Mutating a nanobody against a PRD domain-containing protein

The target was a PRD domain-containing protein from Bacillales, possibly a single domain of it.

Target sequence: MDKIELDERLALLQETEVITDKAVTVTVRTFERLARLLAKEDIVQGEMLFTHLSSAITRLERGEEIVGPSPEVLQQVKAAGYSDRTECEIAFIEQQYGNPLPDEEKNYLHLHYATVFQLNEGK

Starting nanobody, numbered sequentially along the chain: DVQLVESGGGLVQAGGSLGLSCAASGTTIRNSITGWYRQAPGKQREMVATSINGVLDLYADSAKGRFTISRDNAKNTVYLQMNSLKPEDTAVYYCNYGPFGGFSPHPEYWGQGTQVTVSS

The two are predicted to dock like this:
């Protein structure tokens, strides 16, 4: 997923009110940060991460909740070595949004960031 | 209507190999967490292997180096290859499709299980 694809997707979702204006702003800033960190214009399988993030911000703004991932799966993902880096990205997201994310949403971000780091880091 | 159908279970001698399949219908394995769990008599169900969207494959310590999770997105099927089987691997094996987040994450789905018996 590159910036053009992201902007087109978010614009459609925003126009149809599937996501909020704030979700667009936070998601774009998060994409730009991650692209810079990876030194990539195209983030392999980034669509899943940014779809989740825009949905998560929208749920928060609408007072909606989500059931988190399996605790066993989450425990194994965190042990795979991406947890500290993912927490840095979550901290950035929370700063851009202006409020903490619920644990359930952060737990899904751990899953998504682990897959993105695995696919996009220089092997 | 979502169905997960495991197959490939059976009786095998210790040291042998067995391949399990889990065919999904009514949903797609793309953009899902797919996994294999097992339950032996008198024990709690435990995770054996999990694949996060086919990108990150995770194994319980008891399975590392012996078991391999894989998938075929075109066949909508998840596999577990089990090598160097031990009597301790005797259990009912269940496949699981878990949500990966998004706008409307699907509920967790379970198969009905397939019996694996490893004779000494």
């Amino acid at each position: 997923m590159d910036k053009i694809e992201l902007d087109e997707r978010l614009a459609l979702l925003q126009e149809t009110e599937v996501i909020t204006d704030k979700a667009v702003t936070v998601t774009v800033r998060t994409f730009e940060r991650l692209a810079r960190l990876l030194a990539k214009e195209d983030i392999v399988q980034g669509e899943m991460l940014f779809t989740h993030l825009s949905s998560a911000i929208t749920r928060l703004e609408r007072g909606e909740e989500i059931v988190g991932p399996s605790p066993e799966v989450l425990q194994q993902v965190k042990a795979a070595g991406y947890s500290d880096r993912t927490e840095c990205e979550i901290a950035f997201i929370e700063q851009q949004y202006g409020n903490p994310l619920p644990d359930e949403e952060k737990n899904y971000l751990h899953l998504h960031y682990a897959t993105v780091f695995q696919l996009n880091e220089g092997k | 209507d979502v169905q997960l159908v495991e197959s490939g279970g059976g009786l095998v001698q210790a040291g042998g190999s067995l391949g399990l399949s889990c065919a999904a219908s009514g949903t797609t394995i793309r953009n899902s967490i797919t996994g294999w769990y097992r339950q032996a008599p008198g024990k709690q169900r435990e995770m054996v292997a999990t694949s996060i969207n086919g990108v990150l494959d995770l194994y319980a310590d008891s399975a590392k180096g012996r078991f391999t999770i894989s998938r075929d997105n075109a066949k909508n099927t998840v596999y577990l290859q089990m090598n160097s089987l031990k009597p301790e691997d005797t259990a009912v094996y269940y496949c699981n499709y878990g949500p990966f987040g998004g706008f409307s994450p699907h509920p967790e789905y379970w198969g009905q299980g397939t019996q694996v018996t490893v004779s000494s």

All structures and outcomes here were computed predictions, not laboratory measurements.

The first variant, L58V, was a predicted improvement. In the binder's CDR2, leucine had rested against target Q76 and V77, and the shorter valine kept both contacts. Binder M47 gained a backbone hydrogen bond to target E72 and contact with V73, and binder L56 reached target V77, although binder I33, I52 and G102 gave up contacts. The smaller side chain may have let its neighbors settle against this target helix. The variant became the parent.

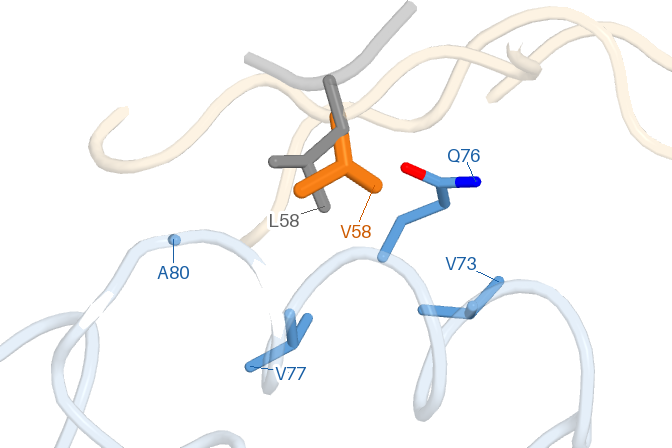
L58V beside target V73, Q76, V77 and A80, with the old side chain gray, the new one orange and target residues blue. Throughout, dashed lines are the polar contacts of just the one model drawn; the text counts only contacts that most of the models share.

With L56D+P105Y, predicted affinity worsened sharply. Binder L56 in CDR2 had covered target V77 and A80, and P105 in CDR3 had met target I66. The variant could not be placed reliably, so its contacts were unknown. A charge facing nonpolar residues was a plausible cost, but the two mutations were not separated.

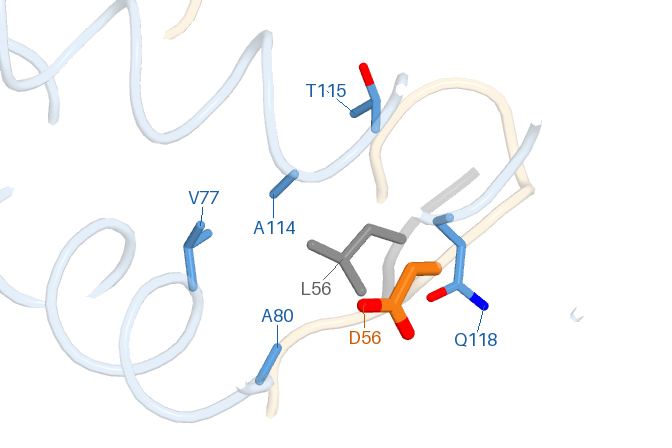
L56D laid onto the parent's pose, near target V77, A80, A114, T115 and Q118.

Under H106R, modelled affinity hardly moved. Neither histidine nor arginine at this CDR3 position held a steady contact with the target, which probably explained the indifference. The parent stayed.

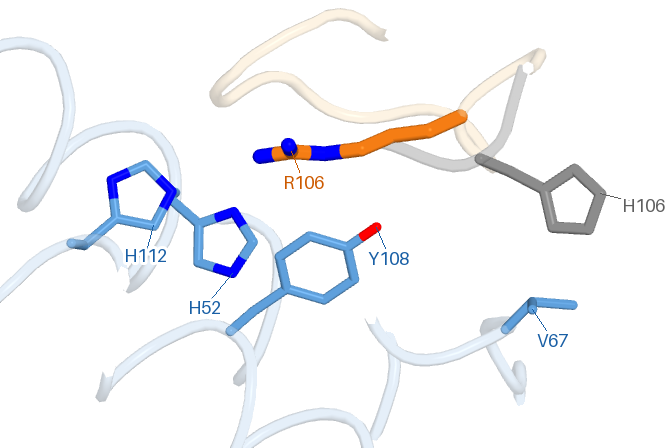
H106R with target H52, V67, Y108 and H112.

F100Y+G102N+P105G, all in CDR3, made the binder a far looser predicted partner. Binder F100 had lain against target M48, L111, H112 and T115. Tyrosine hydrogen-bonded to H112 and T115 but lost the packing on L111 and T115. Binder N102 only grazed the target, as glycine had, and G105 gave up proline's contact with target I66. The new polar bonds apparently did not repay the lost packing, though no single mutation could be blamed.

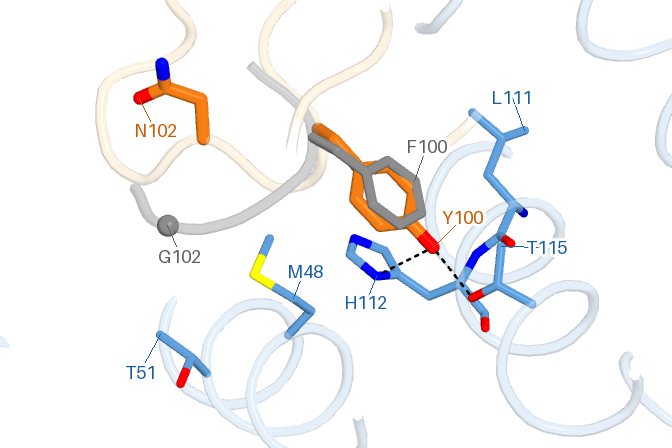
F100Y and G102N with target M48, T51, L111, H112 and T115.

F100L alone was a predicted setback. Leucine kept contact with target M48 and H112, including the backbone hydrogen bond to H112, but no longer reached L111 or T115. Hydrophobic character therefore seemed insufficient here: the broad phenyl ring spanned a patch that leucine covered only in part.

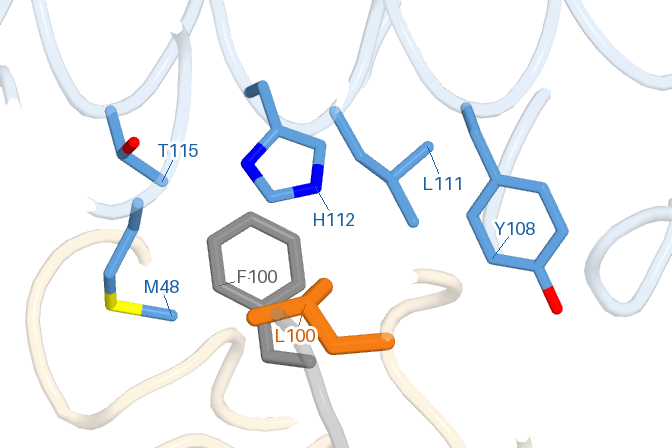
F100L among target M48, Y108, L111, H112 and T115.

For L56N, computed affinity worsened greatly. Leucine had sat on target V77 and A80, whereas the asparagine variant had no dependable binding pose. Asparagine is close to leucine in size and uncharged, so polarity alone seemed enough to upset this nonpolar contact. That suggested L56D could have accounted for much of the earlier loss.

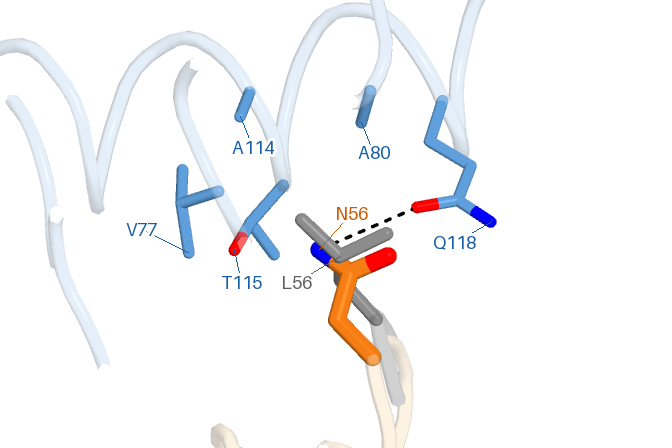
L56N near target V77, A80, A114, T115 and Q118.

Under F103L+H106P+P107R, predicted affinity moved upward. In CDR3, L103 retained phenylalanine's contacts with target L13, V18 and T51, while its backbone hydrogen bond switched from target R59 to S55. Binder P106 settled against target I66 and Y108, where histidine had held nothing steadily, and position 107 remained without a lasting contact. Proline may have added nonpolar surface while stiffening the loop, but the gain belonged to the set, and all three mutations entered the parent.

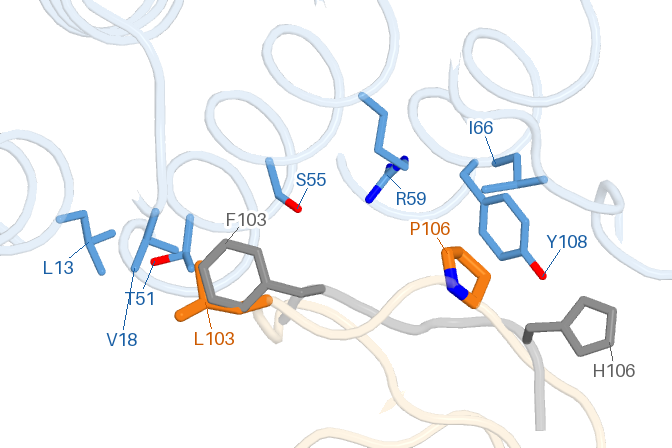
F103L and H106P with target L13, V18, T51, S55, R59, I66 and Y108.

With V58S+F100L+L103Q built in, the binder was expected to be a much looser partner. Binder S58 kept target Q76 but lost V77, L100 retained only H112 from phenylalanine's target patch, and Q103 let go of target L13, V18, T51 and S55. The pose shifted, and framework hydrogen bonds to target S70 and E72 disappeared. Thinning three hydrophobic contacts at once probably left too little to hold the original arrangement.

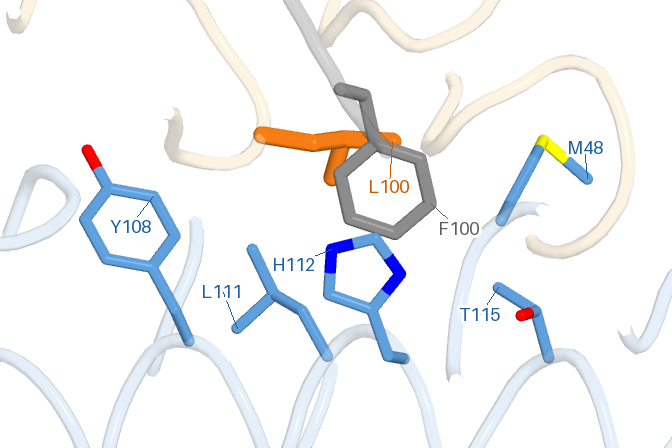
F100L in the triple variant, with target M48, Y108, L111, H112 and T115.

G98I+S104E, both in CDR3, came out as a predicted improvement. Isoleucine brushed target Y108, where glycine had made no steady contact, and glutamate lost serine's faint touch on target R59. Elsewhere, binder I33 gained target Y108 and L111, and binder F100 traded target T115 for Y108, while CDR2 contacts with target Q45 and A80 lapsed. The direct contacts explained little, so the benefit may have come from repacking around Y108. Both mutations were carried forward.

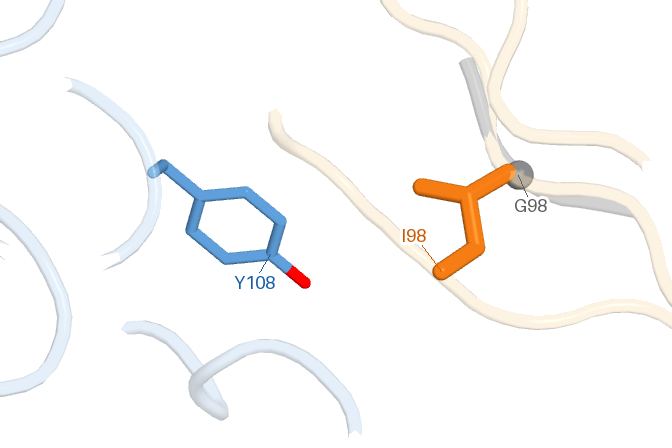
G98I beside target Y108.

After I52L+G101M+P106Y, modelled affinity was far worse. In CDR2, L52 added target V77 to isoleucine's contacts with L111 and T115. Binder M101 lay on target E47 and M48, where glycine had only skimmed the surface. Binder Y106 hydrogen-bonded to target H52 and H112 and kept Y108 but left I66. Meanwhile binder I33 lost target Y108 and L111, and binder L56 lost V77. The new side chains may have made their contacts at the expense of better ones.

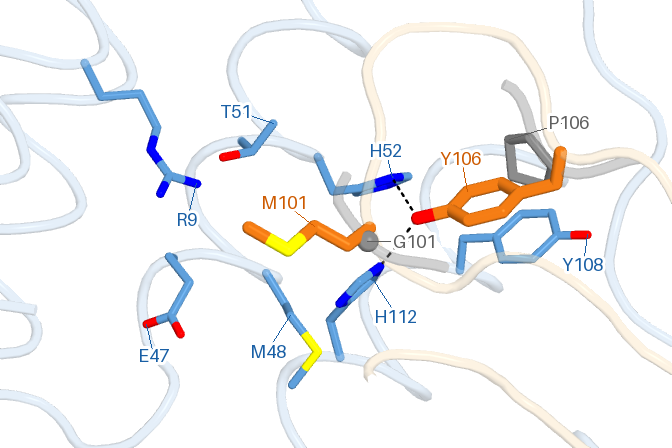
P106Y and G101M with target R9, E47, M48, T51, H52, Y108 and H112.

Under T50V, computed affinity stayed about level. Threonine and valine have nearly the same shape, and at this CDR2 position both leaned on target V73, so the hydroxyl seemed dispensable. The parent kept threonine.

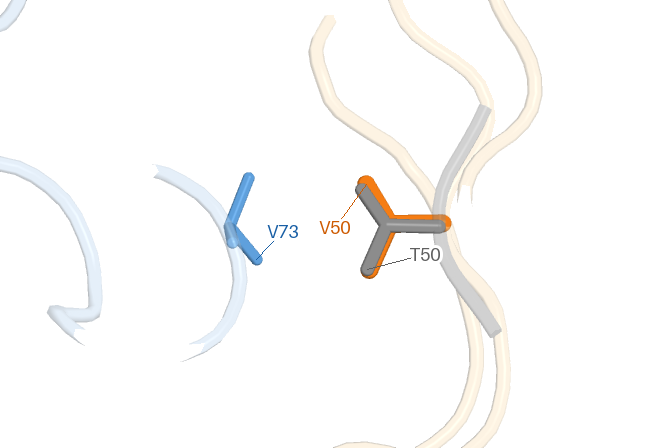
T50V beside target V73.

Introducing I33A+G101Q+P105A gave a far looser predicted partner. In CDR1, alanine lost the hold that I33 had on target Y108 and L111, and binder I52 also came away from L111. Binder Q101 made no steady contact in place of glycine's slight ones, while A105 grazed target R59 and I66 as proline had. Shortening I33 was the most visible cost, although replacing a glycine and a proline could also have changed how CDR3 folded.

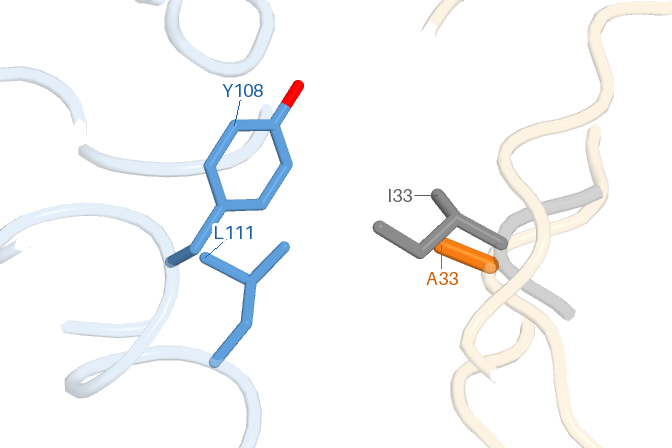
I33A with target Y108 and L111.

P106V was a setback in the prediction. Valine kept proline's contact with target Y108 but not with I66, and binder G102 lost its backbone hydrogen bond to target S55. Proline restricts the backbone, so its ring may have both touched I66 and positioned the rest of the loop.

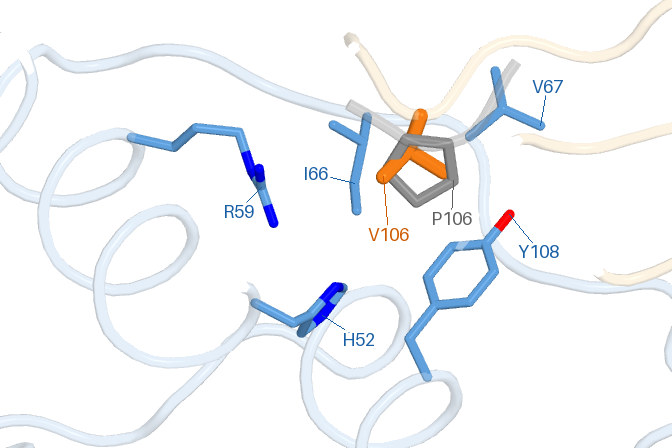
P106V with target H52, R59, I66, V67 and Y108.

With Y59L+G102P, predicted affinity worsened steeply. In CDR2, the backbone hydrogen bond from Y59 to target Q76 gave way to a glancing contact. Binder P102 kept glycine's backbone bond to target S55 and added contact with T51, but binder M47, N53 and L56 lost target V73, M48 and V77, respectively. Either mutation could have disturbed the seating of the binder.

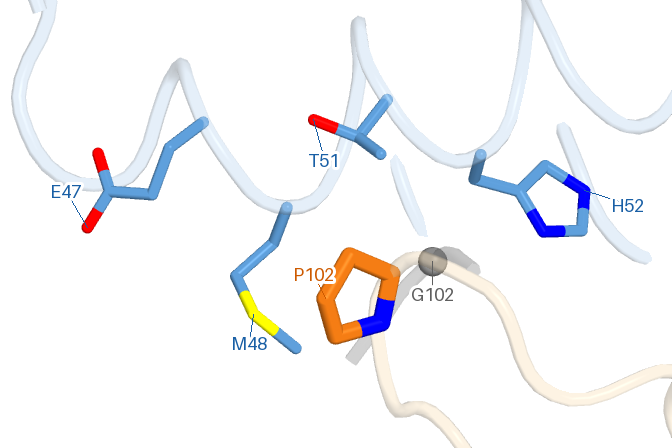
G102P near target E47, M48, T51 and H52.

Under P106A, modelled affinity moved downward. Alanine, like valine, touched target Y108 and missed I66. Binder L103 gained target V18, but binder I33 lost target Y108 and L111, and binder M47 lost V73. Two single mutations now suggested that proline offered something other small nonpolar residues did not.

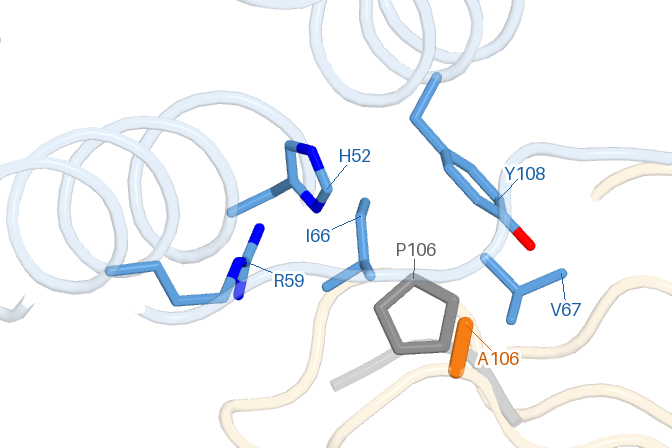
P106A with target H52, R59, I66, V67 and Y108.

T50Q made the binder a looser predicted partner. Glutamine still met target V73, and other CDR2 residues picked up contacts, including a hydrogen bond from binder N53 to target Q45. However, binder I33 left target Y108 and L111, and binder L56 left V77. Since valine had been tolerated, the longer polar side chain probably fitted poorly and displaced its neighbors.

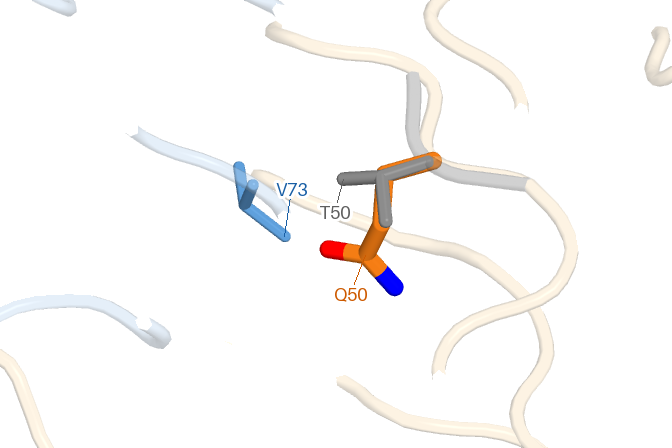
T50Q beside target V73.

The best design overall carried L58V+G98I+F103L+S104E+H106P+P107R. It was predicted to bind far better than the starting nanobody, and its interface was modelled with confidence.

Final sequence: DVQLVESGGGLVQAGGSLGLSCAASGTTIRNSITGWYRQAPGKQREMVATSINGVLDVYADSAKGRFTISRDNAKNTVYLQMNSLKPEDTAVYYCNYIPFGGLEPPREYWGQGTQVTVSS

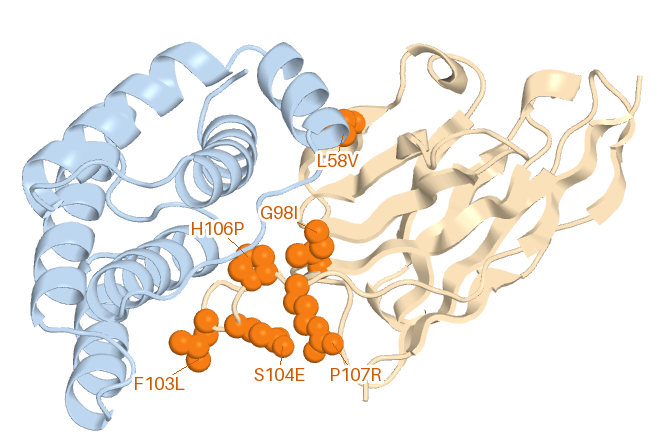
The final complex, with the target pale blue, the binder pale orange and side chains that differ from the start as orange spheres.

The predictions favored a binder that met this target's helices with closely fitted nonpolar side chains. In CDR2, that meant leucine at 56 against target V77, valine at 58 against Q76 and V77, and a compact threonine or valine at 50 against V73. Around target Y108, L111 and H112, they favored phenylalanine at binder position 100, probably supported by I33. Proline at binder position 106 bridged target I66 and Y108. Evidence from combined mutations was less certain, but pointed to a hydrophobic residue at 103 for target L13 and T51, and to keeping the binder's glycines at 101 and 102 and the I98 and E104 pair.

The changes to avoid in the binder, according to the predictions, were a polar residue at 56, a long polar one at 50, a smaller side chain at 100 and the loss of proline at 106. Variants that gained hydrogen bonds while surrendering nonpolar packing were repeatedly predicted to bind less well.